# Shaping an antibody Fv against protein Q10081

The surface of interest on the target, UniProt Q10081, combines helices, loops and a short stretch of strand. It offers an antibody a mixture of hydrophobic side chains, charged groups and exposed backbone.

Target sequence: MSNLEFVYKYFNSLDVKELYDIYLLRTNVFVVEQKCAYPEVDEIDLKCGHLMLRNANGKLVAYARLIPEQQQTVRIGRVVVDPDERKNGYGRKLMLQALETSKQEFSSSKTFVLSSQEYAQPLYRSVGFKKCSDAYLEDGIPHVEMRLEL

Starting Fv: VH: QVQLVQSGAEVKKPGSSVKVSCKASGYTFTDYYMHWVRQAPGQGLEWIGAIDPSDSYTAYNQKFKGRATITADKSTSTAYMELSSLRSEDTAVYYCARGYEDTAMVPFDYWGQGTLVTVSS VL: QIQLTQSPSSLSASVGDRVTITCSASQSINYMYWYQQKPGKAPKAWIYAASSLQSGVPSRFSGSGSGTDYTLTISSLQPEDFATYYCQQYSSYPLTFGGGTKVEIK

Computed backbone of the complex, before any changes:
């Protein structure tokens, strides 16, 4: 069995190799694989927490960012699993850890939100999120807002 | 050794209903969506809908909403699809298929053997 | 909903030929999937996430593409490859399939 390790750091605590690994994974999936014509790197990265899942070889296999918002809310974004590491349940493990880390790091948090493509709803439902909006377009692709209340 | 075993073929009259079962084994039933797909003779594949067995959440192709009812029984690891108000164009092989619910959405990786439903006028 | 148009609808080819099947989506999608179906059998998962081969699929199969245009290629057709191939999108409900491409041996 692989030894999995979660690492959580606020932006200013990331080292340059961690930042490189995060942007490599995000750009390979969202820009290269999914062809999203959207600025992948944005200023939110400077102001949020970065949750990393690494395997025993030190490879970054999954990632999410945790964005504190008003009204005791945390937004989970940029949820991604390395294409070669799919079918291992890392997306669900990542989401469960994202919720747990948010409770620890943002202790007043009561509401969790994310913007989901329709195909990803089952993942987020499996950890307690529910659809809370009509569909809207993001980069030309239908999305829905999903929410989990503590 | 994931297996999906479906109920046997059915012959139905127009206006009646059919309920097809799909018994799952070899995995944790509540960890995966169960999808239903049909194939009319000589035709392609058409998605009917899906159920999350963990909480009975369902999604339907709008074409079938109002006629199709998808359910699941966790205690027997069995999913069901019921189609009402049958017409001759509902004659098809009906498949259940397991869907993956991770961010890396895998295709329907295991399929049942299919259930032929014949609607004869 | 997203319409998938497969081309060709059928083809005949000889053992050893290179075969290319296309699937075009009516709008951009993130994930294309391919299934192989033999007569009288349920479909089998074949290619997922556009280019990843399902376990047990021979390396002569490959998938590629992005956005709206995707391909499945068989580099050297074998007798066991004669089947109907379906593309499928899983980016938006309702989930939809292409019309299929029947590959026959000459």
């Amino acid at each position: 069995m692989s030894n999995l390790e979660f690492v959580y750091k606020y932006f200013n605590s990331l080292d340059v190799k961690e930042l490189y690994d995060i942007y490599l994974l995000r750009t390979n999936v969202f820009v290269v694989e999914q062809k999203c014509a959207y600025p992948e790197v944005d200023e939110i990265d400077l102001k949020c927490g970065h949750l990393m899942l690494r395997n025993a070889n030190g490879k970054l296999v999954a990632y999410a960012r945790l964005i504190p918002e008003q009204q005791q809310t945390v937004r989970i974004g940029r949820v991604v699993v390395d294409p070669d590491e799919r079918k291992n349940g890392y997306g669900r493990k990542l989401m469960l850890q994202a919720l747990e880390t948010s409770k620890q790091e943002f202790s007043s948090s009561k509401t969790f939100v994310l913007s989901s493509q329709e195909y990803a709803q089952p993942l987020y439902r499996s950890v307690g999120f529910k659809k809370c909006s009509d569909a809207y377009l993001e980069d030309g692709i239908p999305h829905v807002e999903m929410r989990l209340e503590l | 050794q994931v297996q999906l075993v479906q109920s046997g073929a059915e012959v139905k009259k127009p206006g009646s209903s059919v309920k097809v079962s799909c018994k799952a084994s070899g995995y944790t039933f509540t960890d995966y969506y169960m999808h239903w797909v049909r194939q009319a003779p000589g035709q392609g594949l058409e998605w009917i809908g899906a159920i999350d067995p963990s909480d009975s959440y369902t999604a339907y192709n709008q074409k079938f909403k109002g006629r199709a009812t998808i359910t699941a029984d966790k205690s027997t690891s069995t999913a069901y699809m019921e189609l009402s108000s049958l017409r001759s164009e509902d004659t098809a092989v009906y498949y259940c298929a397991r869907g993956y619910e991770d961010t890396a959405m895998v295709p329907f990786d295991y399929w049942g053997q299919g259930t032929l439903v014949t609607v004869s006028s | 909903q997203i319409q998938l148009t497969q081309s060709p609808s059928s083809l005949s080819a000889s053992v050893g030929d290179r075969v290319t099947i296309t699937c075009s989506a009516s709008q951009s999608i993130n994930y294309m999937y391919w299934y192989q179906q033999k007569p009288g059998k349920a479909p089998k998962a074949w290619i997922y996430a556009a280019s990843s081969l399902q376990s047990g699929v021979p390396s002569r199969f490959s998938g590629s593409g992005s956005g709206t245009d995707y391909t499945l290629t068989i580099s050297s057709l074998q007798p066991e490859d004669f089947a109907t191939y379906y593309c499928q999108q899983y980016s938006s409900y309702p989930l939809t399939f292409g019309g299929g491409t029947k590959v026959e041996i000459k």

Binder residues are marked HC (heavy chain) or LC (light chain) and numbered sequentially along each chain, not by an antibody scheme. All structures here are modelled, and every binding outcome is a prediction drawn from them rather than a measurement. Each trial is compared with the parent sequence, the best design so far. The starting Fv cannot be placed reliably on the target, so its contacts are unknown.

## The CDR loops

Trial 1. What happens when CDR-H3 gains flexibility through HC Val106Gly and HC Pro107Gly, while LC Asn30Ser shortens a side chain in CDR-L1?

Prediction: The variant ranks just as poorly, and its placement remains uncertain. The parent sequence stays.

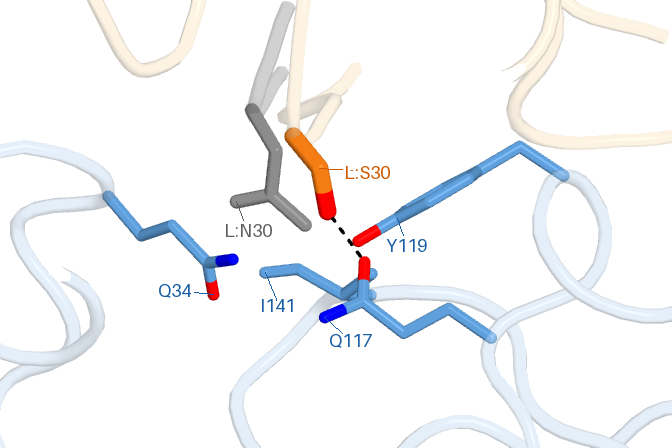
LC Asn30Ser near target Gln34, Gln117 and Tyr119, with the old side chain gray, the new one orange and target residues blue. Here and below, any dashes link polar atoms that lie close in one sampled model; the description keeps to bonds found in a majority of the models.

Trial 2. Does it matter if HC Asp52Gln and HC Asp55Gln remove two negative charges from CDR-H2?

Prediction: The ranking is unchanged, with no dependable interface to interpret. Neither substitution is kept.

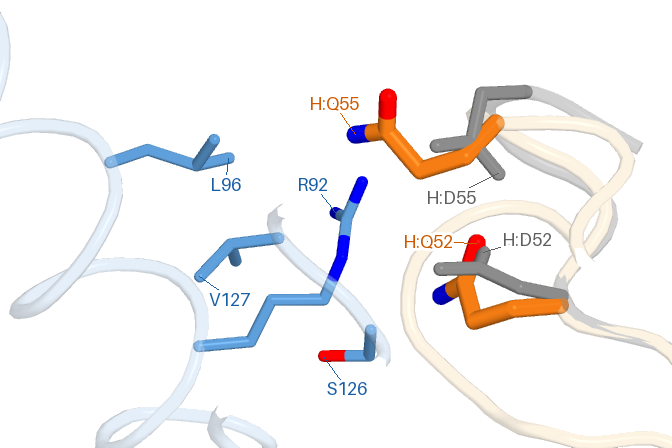
HC Asp52Gln and HC Asp55Gln near target Arg92, Leu96 and Ser126, with the old binder laid onto the new pose.

Trial 3. What about an aromatic ring in CDR-H2, HC Asp52Tyr, paired with LC Asn30Ser?

Prediction: This pair also comes out level with the start, still without a settled position, and is dropped.

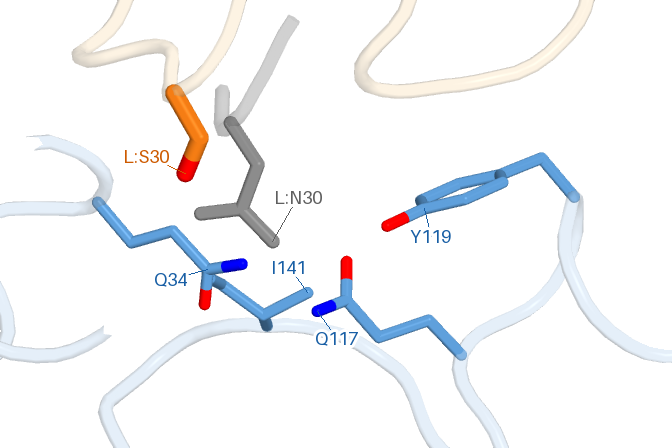
LC Asn30Ser beside target Gln34, Gln117, Tyr119 and Ile141.

Trial 4. And if LC Asn30Ser accompanies HC Tyr33Trp, which enlarges a ring in CDR-H1?

Prediction: The design ranks better and becomes the parent sequence. HC Trp33 lies against target Gln121, Pro122 and Arg125, while LC Ser30 touches target Gln34 and hydrogen-bonds to Gln117. The broad indole plausibly suits this helical surface. The serine did not rescue earlier variants, but it may contribute here.

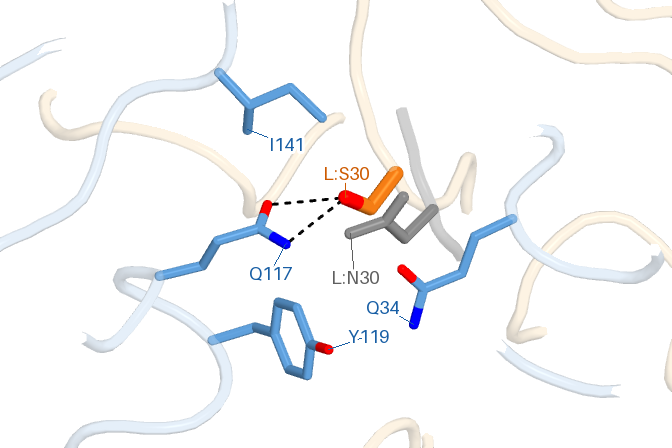
LC Asn30Ser among target Gln34, Gln117, Tyr119 and Ile141.

Trial 5. HC Trp33Tyr restores the smaller ring at the position touching target Gln121, Pro122 and Arg125. How does it fare with HC Ser54Tyr, at a CDR-H2 position lacking a stable contact?

Prediction: It ranks worse, and the binder's placement becomes unreliable again. Losing the indole is a likely cause, although the second substitution could share the blame.

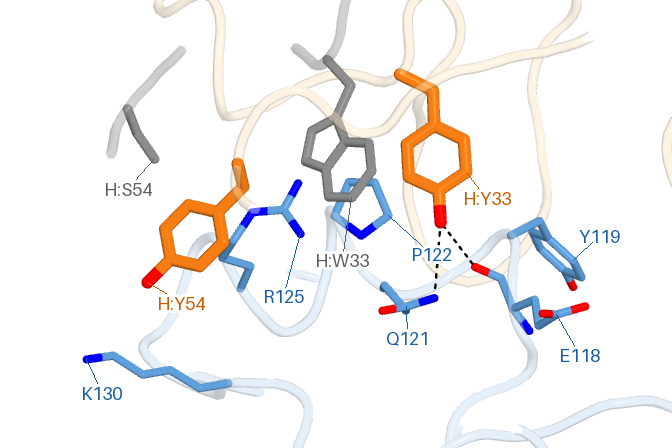
HC Trp33Tyr and HC Ser54Tyr with target Gln121, Pro122, Arg125 and Lys130.

Trial 6. HC Ala104 in CDR-H3 rests against target Arg86, and LC Gln54 in CDR-L2 grazes target Lys87. What follows from combining HC Ala104Trp and LC Gln54Glu with HC Trp33Tyr?

Prediction: The combination probably comes out behind, and its contacts cannot be trusted. Both reversions to tyrosine lose a defined interface, suggesting that HC Trp33 helps anchor it. The tryptophan stays.

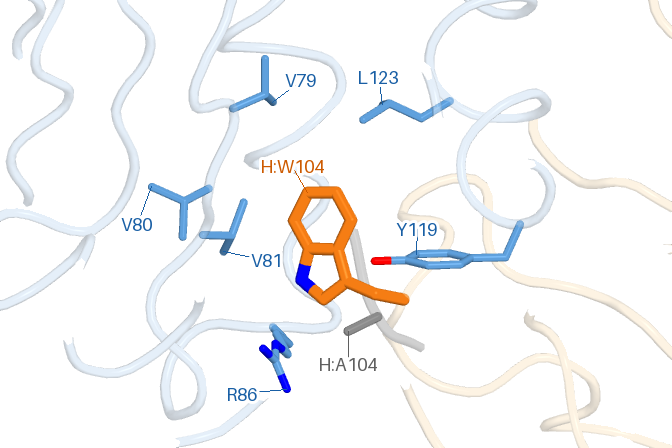
HC Ala104Trp near target Val81, Arg86 and Tyr119.

## Around target Arg86, Lys87 and Tyr119

Trial 7. In CDR-H3, HC Glu101 touches target Tyr119 and Pro122, and HC Asp102 hydrogen-bonds to the backbone of target Gly91. How do HC Glu101Tyr and HC Asp102Glu perform with LC Gln54Glu, beside target Lys87?

Prediction: Predicted affinity increases, and all three carry forward. HC Tyr101 sits against target Pro122, the longer HC Glu102 reaches the backbone of target Lys87 as well as Gly91, and LC Glu54 forms a salt bridge with target Lys87. HC Thr103 also gains contact with target Val79 and Val81. Better reach and charge pairing may both help, but their effects cannot be separated.

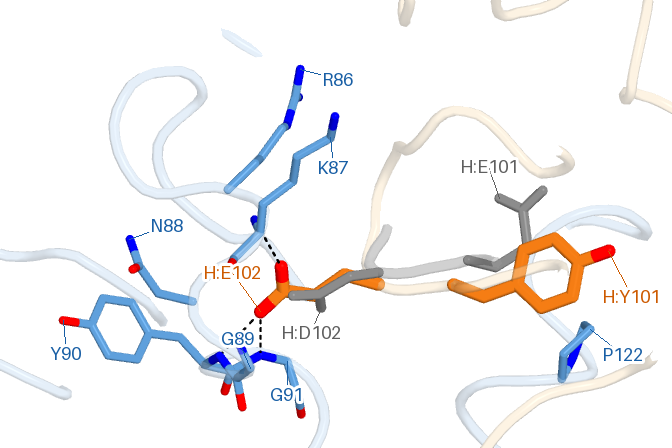
HC Glu101Tyr and HC Asp102Glu with target Lys87, Gly91 and Pro122.

Trial 8. HC Tyr100 brushes target Gly89, HC Ala104 meets target Arg86, and LC Ser52 in CDR-L2 has no consistent partner. What do HC Tyr100Gly, HC Ala104Tyr and LC Ser52Glu do together?

Prediction: The set is computed to be unfavorable and is discarded. HC Tyr104 reaches target Tyr119, but LC Glu52 lands near target Asp84, and HC Thr103 loses its valine contacts. Repulsion between the carboxylates is a plausible cost, as is the lost packing.

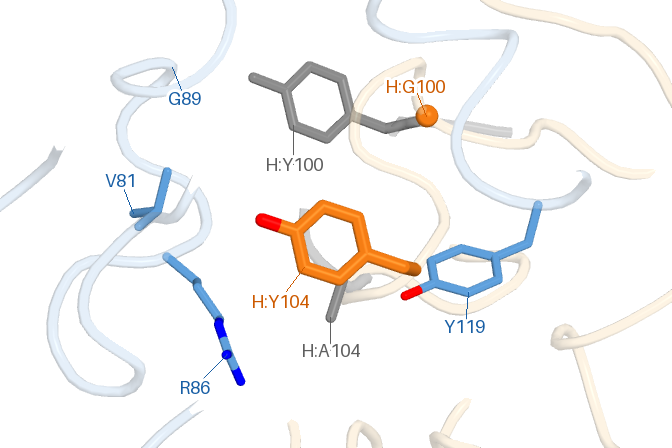
HC Tyr100Gly and HC Ala104Tyr with target Val81, Arg86, Gly89 and Tyr119.

Trial 9. LC Ser30 hydrogen-bonds to target Gln117. What does an extra methyl group, through LC Ser30Thr, change?

Prediction: Threonine comes out ahead and is kept. It preserves the hydrogen bond while nestling against target Gln34 and Tyr119. This lone substitution earns the credit, probably by adding packing without giving up the hydroxyl.

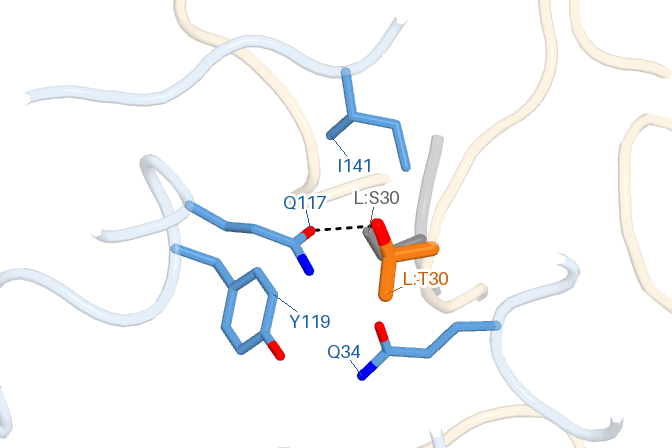
LC Ser30Thr with target Gln34, Gln117 and Tyr119.

Trial 10. HC Ala104 still contacts target Arg86, while LC Ser91 in CDR-L3 skims target Glu118. Where does HC Ala104Tyr with LC Ser91Thr rank?

Prediction: It probably ranks worse, so the parent sequence stands. HC Tyr104 retains the arginine contact and bonds to the backbone of target Lys87, and LC Thr91 meets target Ile141. However, HC Tyr100, HC Tyr101 and HC Thr103 lose contacts, suggesting that this version of CDR-H3 accommodates the ring at a cost.

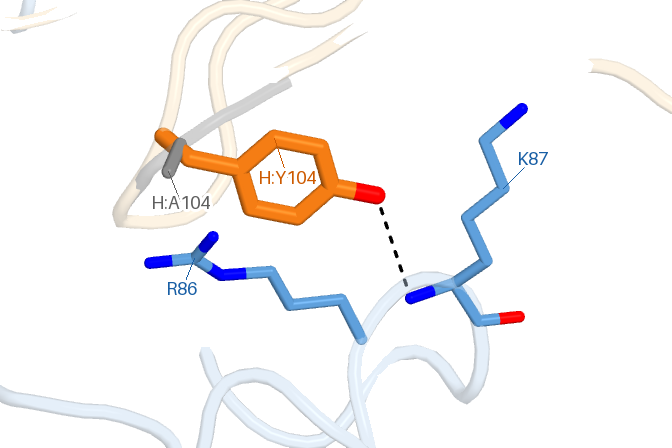
HC Ala104Tyr beside target Arg86 and Lys87.

Trial 11. HC Thr103 touches target Val79 and Val81, and its backbone bonds to target Tyr119. HC Ala50 in CDR-H2 and HC Gly99 in CDR-H3 make no lasting contact. What comes of HC Ala50Glu, HC Gly99Glu and HC Thr103Leu?

Prediction: The trio is computed to be favorable and enters the parent sequence. HC Leu103 settles among target Val79, Val80 and Leu123, and HC Glu99 meets target Pro122, while HC Glu50 has no steady partner. Leucine seems well matched to this hydrophobic patch, though it is not tested alone.

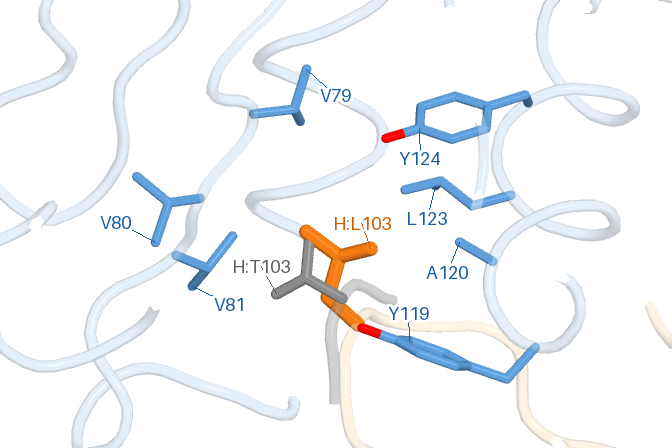
HC Thr103Leu with target Val79, Val80, Val81 and Leu123.

## CDR-L3 and CDR-H2

Trial 12. LC Ser91 now lightly contacts target Glu118 and Pro142. What does LC Ser91Thr do by itself?

Prediction: The ranking is about the same, and serine stays. LC Thr91 gains target Ile141, but LC Thr30 and LC Tyr90 lose interactions with target Tyr119. The changes may cancel out.

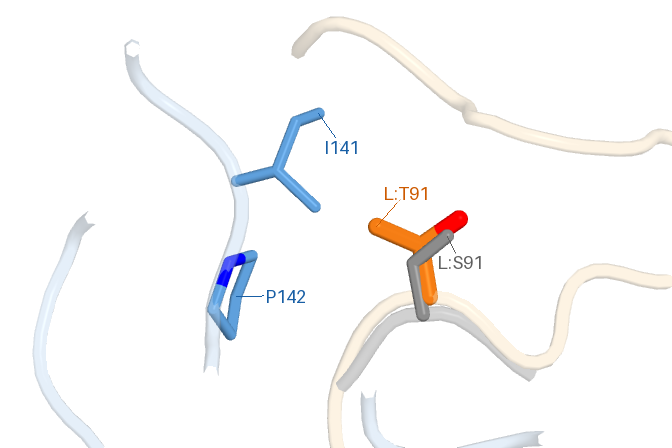
LC Ser91Thr beside target Ile141 and Pro142.

Trial 13. How does a larger, nonpolar replacement for the same serine, LC Ser91Leu, compare?

Prediction: Predicted affinity decreases, and leucine is dropped. It leans on target Pro142, while LC Thr30 loses packing against target Gln117 and Tyr119. The added bulk may shift neighboring loops.

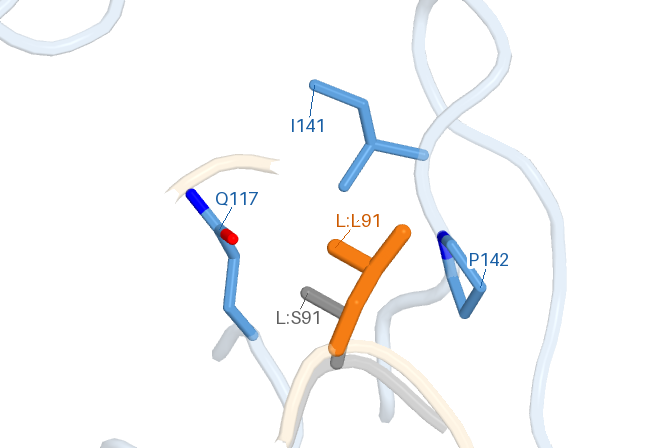
LC Ser91Leu near target Gln117, Ile141 and Pro142.

Trial 14. HC Tyr57 in CDR-H2 lies against target Arg125. What if HC Tyr57Ser removes that ring, alongside LC Ser91Thr?

Prediction: The pair ranks better, and both are retained. HC Ser57 makes no stable contact, and LC Thr91 only grazes target Glu118 and Pro142. Nearby salt bridges rearrange: target Arg125 trades HC Asp52 and HC Asp55 for HC Glu50 and HC Glu99, while HC Asp52 pairs with target Lys130. Since the threonine alone is neutral on this parent sequence, removing the ring appears decisive, perhaps by giving the arginine room to change partners.

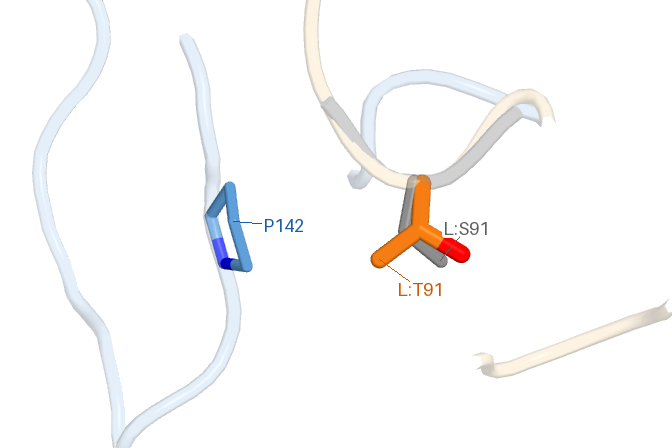
LC Ser91Thr next to target Pro142.

## CDR-H3 and the loop around target Val81

Trial 15. Target Arg86 touches HC Ala104 and, faintly, LC Ala49 in CDR-L2. What is the effect of HC Ala104Tyr with LC Ala49Gly?

Prediction: The design comes out roughly level and is not adopted. HC Tyr104 contacts target Val29, Val81, Arg86 and Tyr119 and bonds to the Val81 backbone, while LC Gly49 has no steady contact. The contacts do not explain why this fuller packing brings no gain.

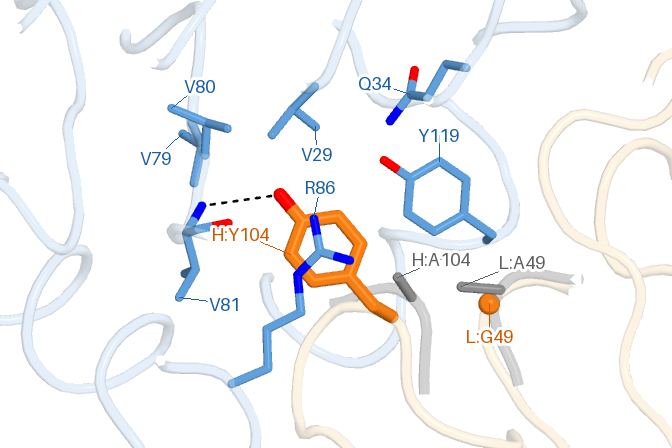
HC Ala104Tyr and LC Ala49Gly with target Val29, Val81, Arg86 and Tyr119.

Trial 16. HC Tyr100 only just reaches target Pro122. What if HC Tyr100Gly accompanies HC Ala104Tyr instead?

Prediction: This pair comes out ahead and is kept. HC Tyr104 fits against target Val81, Arg86 and Tyr119 and bonds to the Val81 backbone, while HC Gly100 remains in marginal contact with target Pro122. Glycine may let the loop seat the ring with less strain. The same pair falls behind in trial 8, but there it comes with LC Ser52Glu and an earlier parent sequence.

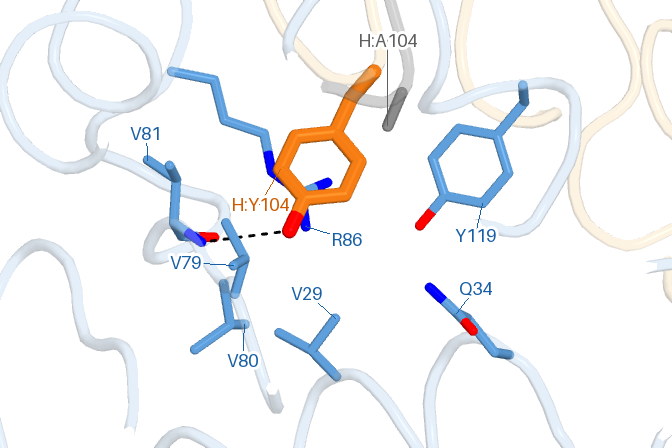
HC Ala104Tyr among target Val81, Arg86 and Tyr119.

## The whole interface

The design from trial 16 is the best overall, ranking far better than the start, with a confidently predicted interface.

Final Fv: VH: QVQLVQSGAEVKKPGSSVKVSCKASGYTFTDYWMHWVRQAPGQGLEWIGEIDPSDSSTAYNQKFKGRATITADKSTSTAYMELSSLRSEDTAVYYCAREGYELYMVPFDYWGQGTLVTVSS VL: QIQLTQSPSSLSASVGDRVTITCSASQSITYMYWYQQKPGKAPKAWIYAASSLESGVPSRFSGSGSGTDYTLTISSLQPEDFATYYCQQYTSYPLTFGGGTKVEIK

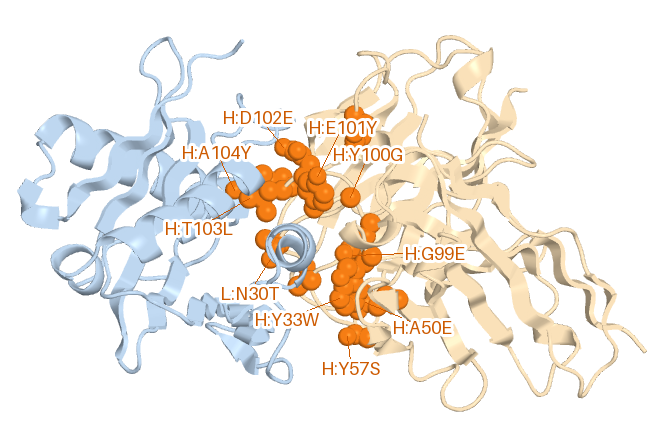
The final complex, with the target pale blue, the binder pale orange and side chains that differ from the start as orange spheres.

In CDR-H3, the predictions favor a mix of hydrophobic packing and backbone recognition. Aliphatic HC Leu103 meets target Ala120 and Leu123, aromatic HC Tyr101 covers target Arg92, Pro122 and Ser126, and HC Glu102 bonds to the target backbone from Lys87 to Gly89. HC Tyr104 supplies both a ring and a hydrogen bond at target Val81, although it comes out ahead only with HC Gly100 on the later parent sequence.

Around target Arg125 and Lys130, they favor a broad aromatic surrounded by acids. HC Trp33 lies against the arginine, HC Glu50 and HC Glu99 pair with its charge, and HC Asp52 and HC Asp55 pair with the lysine. A small residue at HC position 57 appears to permit this arrangement.

On the light chain, they favor a small side chain with both a hydroxyl and a methyl group, LC Thr30, beside target Gln117. LC Tyr31 engages target Glu33 and Gln34, while LC Tyr90 and LC Tyr93 gather around target Glu118.

The predictions argue against leucine at LC position 91 and, less directly, against tyrosine at HC position 33 or a negative charge near target Asp84. They tend to favor added bulk only where neighboring residues can keep their own contacts.